# Mutating a minibinder against a DUF4406 protein

The target was a DUF4406 domain-containing protein from Bacillota, possibly a single domain of it, and the starting design was an 88-residue minibinder. Every structure and binding effect described here was predicted by computation, not measured.

Target sequence: MKKIFASLPMAGKSYAEIRKGQESLLRKAKDILGEPVELIESLFTDAPNGSAPLWYLARSLELLSSADYVIFADGWATARGCRIEHRCAVEYGIKILGEEG

Starting design: GLSSPDLSPEEREERRRRLRLFAAVAIYAAAREDGYLDSPAGVENVREAFRRLAGMTDEQLDRIFETDDEDEQYDRLMAWYYQMMANQ

Predicted structure:
Amino acid sequence: MKKIFASLPMAGKSYAEIRKGQESLLRKAKDILGEPVELIESLFTDAPNGSAPLWYLARSLELLSSADYVIFADGWATARGCRIEHRCAVEYGIKILGEEG
Amino acid sequence: GLSSPDLSPEEREERRRRLRLFAAVAIYAAAREDGYLDSPAGVENVREAFRRLAGMTDEQLDRIFETDDEDEQYDRLMAWYYQMMANQ
């Protein structure tokens, strides 16, 4: 089953809000691809206490490196983490759903 | 639905490895913007991110961070990046 990385701004959002955004992106990804796909889990409940924001970004990029596809929420460019993830996907050929070549 | 050949497991692992090396460079830029490099605790957070993401050894990290000059740190990080990319 193909794995989807969902990139969305997380600042100021609760876990429930982030989860809802991820579910919306997964639905869009399924509509685009028309095949079975699963979301890579990226809500990090296992982070060490007191983890710096940089830890979360590094973990996200590690997960992106294992993805078959990536999908970006509307407004992704306002979040630095999303911009970094987008650049990595472009540079190393992770297919970005909804961006036609 | 793609008609192009899928990557082999070895090719996927190489793409993953190369992406993680580039991501370390991007992490440095983010750390510099956020002021992580202004304190020993912040620098340690960056070092830990580099170990986790790119597998950097303490010796490699020491070479980058033995100076406080951030332009020099970046030059050393890029030298490391190009060396690692050349090694496959």

The binder's first helix lay across a largely helical face of the target. Along it, L19 and F22 met a patch around target C88 and Y92, while A23 and I27 faced the nonpolar stretch from target L54 to L61. Salt bridges flanked this center: binder D6 and R12 paired with target K2 and D68, and binder E33 and D34 with target R80.

Each candidate was made by mutating the best design so far, called the baseline, and was compared with it.

## R12W + A30G

In the binder's first helix, R12 formed a salt bridge with target D68 near the like-charged K2, and A30 touched target R80 and hydrogen-bonded to it through the backbone. With both mutations applied, predicted binding went down sharply. No reliable bound structure emerged. Removing a charge pair and putting flexible glycine into a helix could each have been costly.

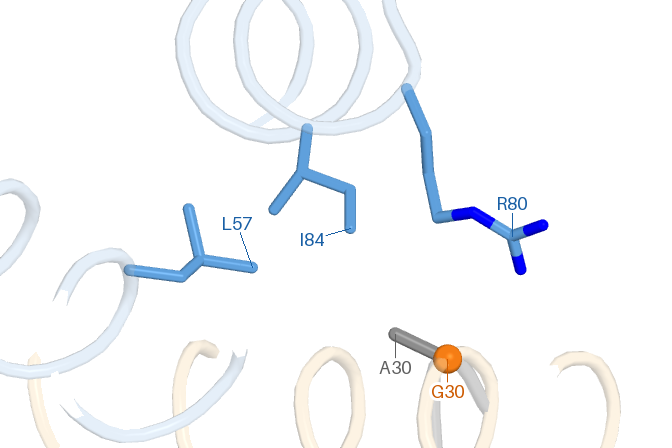
A30G is shown near target L57, R80 and I84, with the old side chain in gray, the new one in orange and target residues in blue. Only one of the repeated predictions is pictured each time, with dashes for its possible hydrogen bonds; some don't hold up in repeat predictions, and the text doesn't count them.

## A49I

A49, in the binder's second helix, only grazed target L54 and A58. A49I appeared beneficial to predicted binding and became the baseline. Isoleucine rested against target L54 and W55, probably filling nonpolar space that alanine could scarcely reach. The gain came even though binder Y36 lost its hydrogen bond to the backbone of target L54, and binder L53 lost touch with target L61.

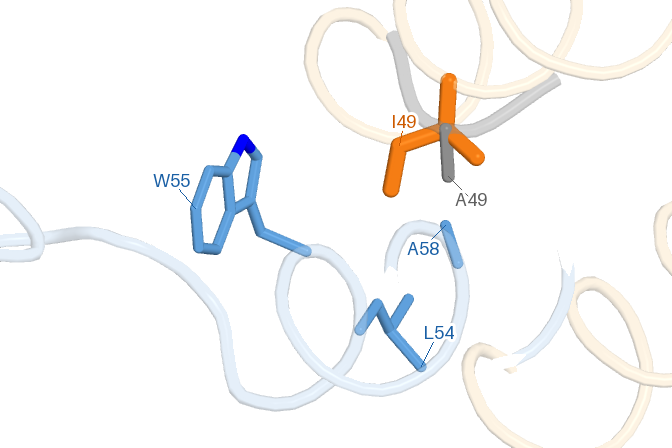
A49I is shown with target L54, W55 and A58.

## A23T + A30S

Both alanines sat in the first helix, A23 against target L61 and A30 just within reach of target L54, L57 and R80. Carrying these mutations, the binder formed a modelled interaction far weaker than the baseline's, and the pair was dropped. T23 met target A58 and L61, S30 made only glancing contacts, and binder F22 parted from target R87. Hydroxyl groups may have suited this nonpolar surface poorly, though neither mutation was tested alone.

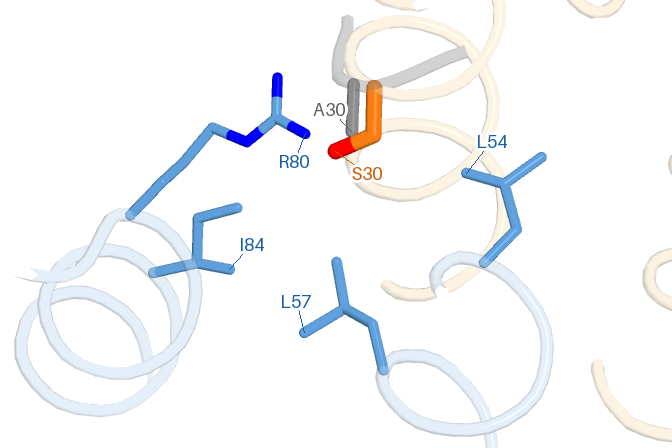
A30S is shown among target L54, L57, R80 and I84.

## Y36L

Y36, in the loop after the first helix, leaned on target A52 and L54. Predicted binding after Y36L improved, and the mutation joined A49I in the baseline. Leucine retained only the L54 contact, so added contacts did not explain the gain. A compact aliphatic side chain may simply have fitted there more comfortably than a phenol ring.

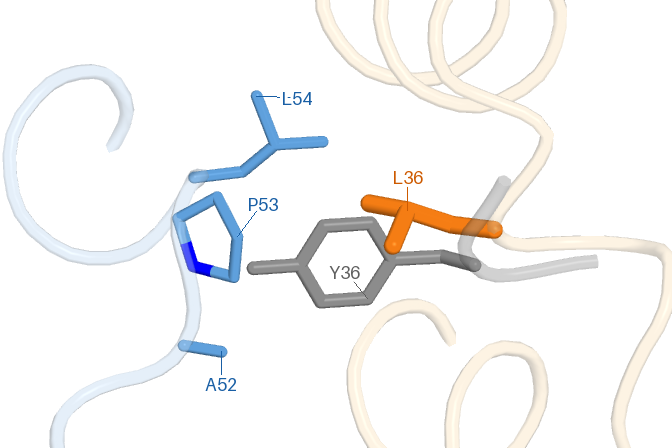
Y36L is shown beside target A52, P53 and L54.

## L53N

Binder L53, in the second helix, lay against target E62. When L53N was applied, computed binding went down, so leucine stayed. Asparagine hydrogen-bonded to E62, but other contacts disappeared, including those of binder D6 with target K2 and binder I27 with target L61. The new bond probably failed to repay the loss of nonpolar packing and the cost of stripping water from an amide.

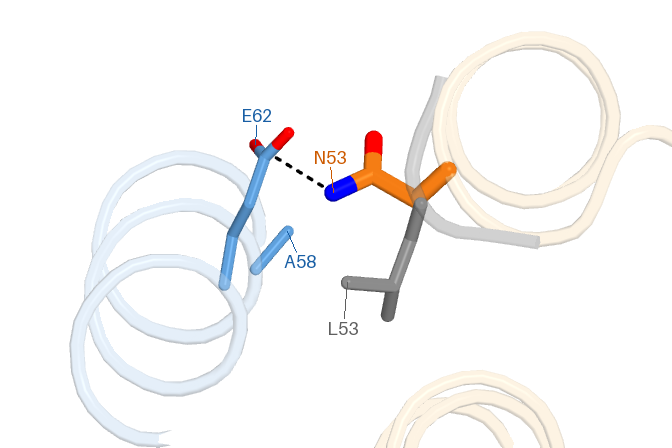
L53N is shown with target A58 and E62.

## D6E + F22W

D6, in the binder's opening loop, paired with target K2, while F22 in the first helix nestled against target R87, C88 and Y92. The combination appeared highly detrimental to predicted binding and was discarded. E6 found no lasting partner, W22 kept C88 and Y92 but lost R87, and binder I27 slipped off target L61. The larger ring may have displaced the helix, but the missing salt bridge could also have contributed.

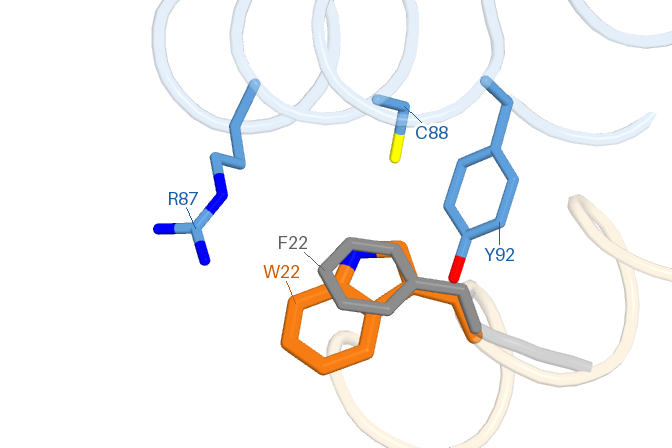
F22W is shown against target R87, C88 and Y92.

## G1S

G1, at the binder's N-terminus, had no persistent contact with the target. Carrying G1S, the binder roughly matched the baseline in predicted binding, and the mutation was not kept. Serine likewise stayed clear of the target, which probably explained the indifference. A contact between binder E48 and target W55 vanished without evident cost.

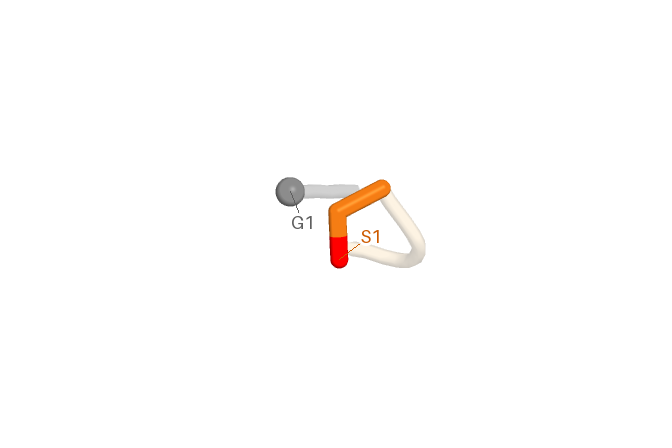
G1S is shown with no target residue close enough to be drawn.

## D6E + I27G

Binder D6 supplied the salt bridge to target K2, and I27 sat in the middle of the interface among target L54, L57, A58 and L61. Predicted binding after these mutations fell steeply, leaving the baseline in place. The complex could not be modelled with confidence. Glycine would be expected to leave a hydrophobic cavity and loosen the first helix, although its effect was not separated from that of D6E.

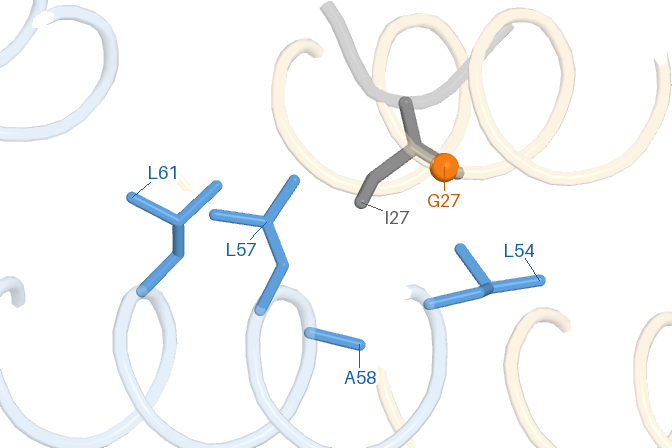
I27G is shown amid target L54, L57, A58 and L61.

## E33G

E33, near the end of the first helix, formed a salt bridge with target R80. With E33G applied, modelled binding went down, and glutamate was retained. Glycine made no stable contact, and binder L36 also came away from target L54. The charge pair, and perhaps a firm helix end, seemed to help seat this part of the binder.

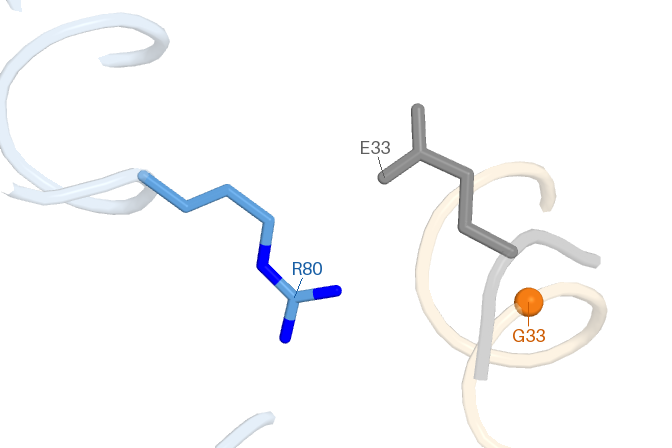
E33G is shown near target R80.

## R12K + R52K

Binder R12 paired with target D68. Binder R52, in the second helix, touched target W55 and paired with target E62, close to the like-charged R59. The double mutation appeared detrimental to predicted binding and was set aside. K12 preserved its salt bridge, whereas K52 no longer engaged the target. Keeping the charge had not kept all the contacts, though either mutation could have caused the decline.

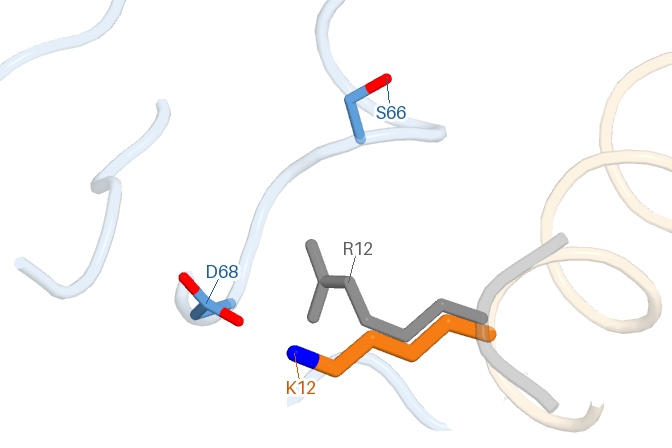
R12K is shown with target S66 and D68.

## S3P + R20L

S3, in the opening loop, made no regular target contact. R20, in the first helix, lay along target E62 and S65 and formed a salt bridge with E62. Carrying both mutations, the binder was predicted to interact more strongly, and this candidate became the baseline.

P3 brushed target Y69, and L20 kept the packing against E62 and S65 without the salt bridge. Binder L36 also reached target P53, and binder L53 reached target A58. Closer nonpolar packing or a stiffer loop might have helped, but the credit belonged to the pair.

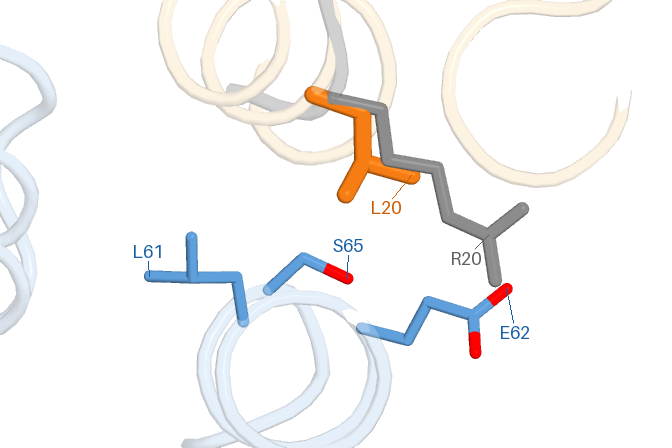
R20L is shown with target L61, E62 and S65.

## E59A

Binder E59, in the third helix, did not engage the target. Predicted binding after E59A was essentially unchanged, and the baseline stood. Alanine made no contact either, consistent with a position outside the interface.

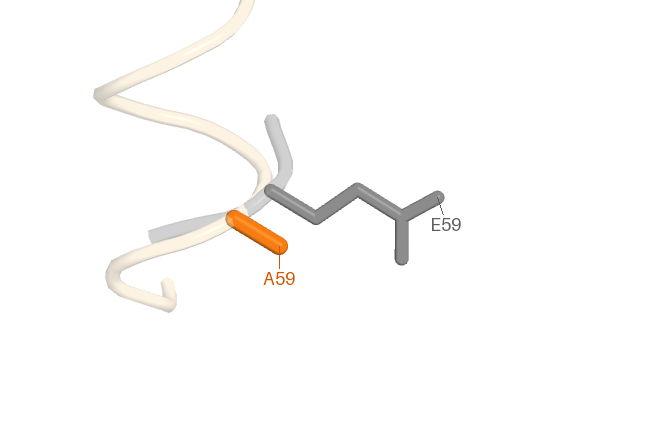
E59A is shown with no target residue near enough to be drawn.

## A23K + L36I

Binder A23 faced target L61 from the first helix, and the loop residue L36 covered target P53 and L54. When both were mutated, computed binding dropped sharply, and the candidate was rejected. No dependable binding arrangement was found. A long, charged lysine plausibly fitted badly in alanine's nonpolar niche, although isoleucine's different branching might also have mattered.

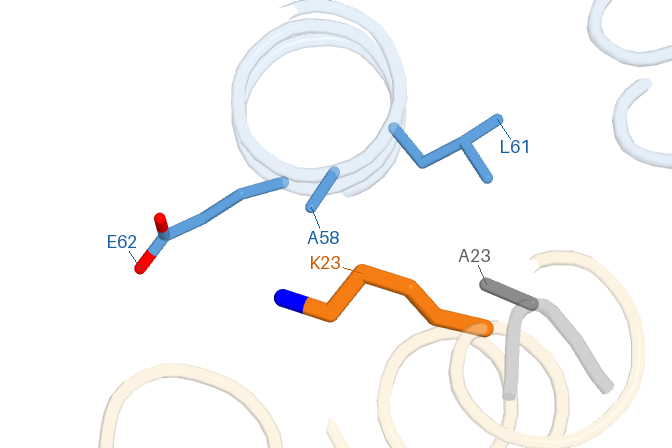
A23K is shown facing target A58, L61 and E62.

## A31W

A31, in the first helix, made only slight contact with target L54. A31W appeared strongly detrimental to predicted binding and was not carried forward. Tryptophan did press against L54, and binder R52 gained contact with target R59. However, binder I27 lost L54, and binder L36 lost both P53 and L54. The bulky ring seemed to have crowded out neighbors that already covered this patch.

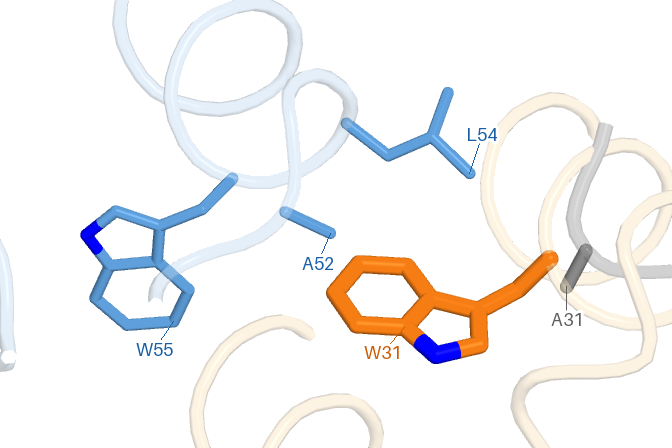
A31W is shown beside target A52, L54 and W55.

## G1Y + D6F

In the opening loop, G1 was free of the target and D6 paired with target K2. Carrying the mutations, the binder formed a weaker predicted interaction, so the baseline remained. Neither aromatic ring settled onto the target, while binder A30 lost target L54 and binder L36 lost target P53. The loop had apparently given up a salt bridge for nothing in return.

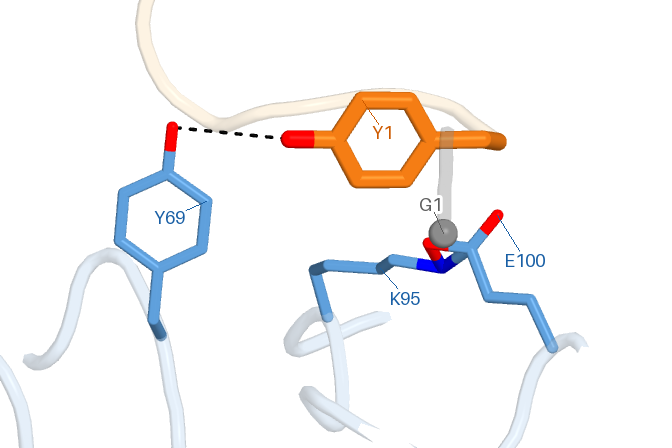
G1Y is shown near target Y69, K95 and E100, with the old binder laid onto the new pose.

## L19M + R52A

L19, in the first helix, fitted among target S65, C88, Y92 and I94. Binder R52 now had only a like-charged neighbor, target R59. Modelled binding after the two mutations was reduced, and neither was kept. M19 exchanged C88 for target L64, and A52 on the binder made no contact. Removing the apparent repulsion was not enough, perhaps because flexible methionine fitted less well or because arginine helped in a way the contacts did not reveal.

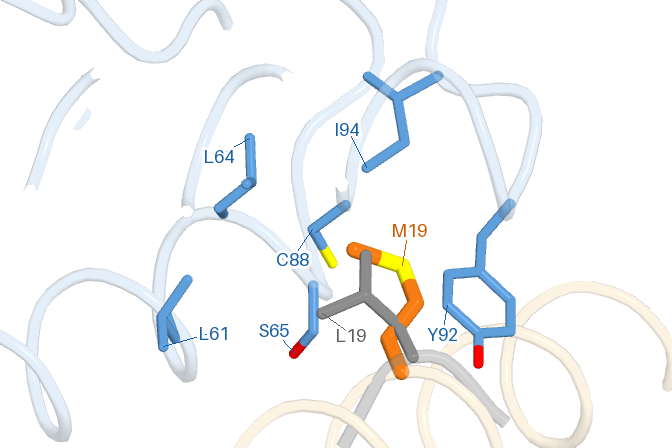
L19M is shown among target L61, L64, S65, C88, Y92 and I94.

## The resulting design

The best design carried S3P + R20L + Y36L + A49I. Its predicted binding was far better than that of the start, and its interface was modelled with confidence.

Final sequence: GLPSPDLSPEEREERRRRLLLFAAVAIYAAAREDGLLDSPAGVENVREIFRRLAGMTDEQLDRIFETDDEDEQYDRLMAWYYQMMANQ

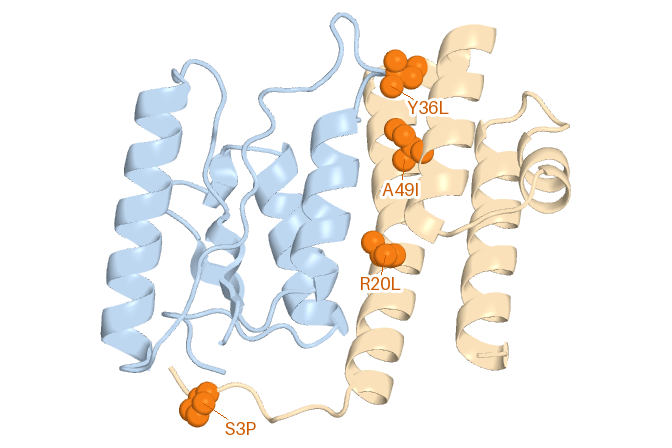
The whole final complex is shown with the target in pale blue, the binder in pale orange and the side chains that differ from the start as orange spheres.

## What the target wants from a binder

The predictions favored a helix with a closely fitted nonpolar face: binder L19 and F22 against target C88 and Y92, a small A23 against L61, and I27 among L54, L57, A58 and L61. Around target L54, single mutations supported medium-sized aliphatic side chains at binder positions 36 and 49, with room left by a small residue at 31. Leucine was preferred to asparagine at binder position 53, while L20 and P3 were supported only together.

At the rim, the favored design kept complementary charges, with binder D6 facing target K2, R12 facing D68, and E33 and D34 facing R80. Only E33 was tested alone. Binder R15 and Y81, never mutated, added hydrogen bonds at the Y92 end of the site.

The predictions argued against bulk at position 31 and glycine at 33. Less directly, since the evidence came from paired mutations, they also argued against glycine or polar side chains on the first helix's nonpolar face, and against a larger ring at 22. An extra contact or hydrogen bond was not favored when it came at the expense of neighboring packing.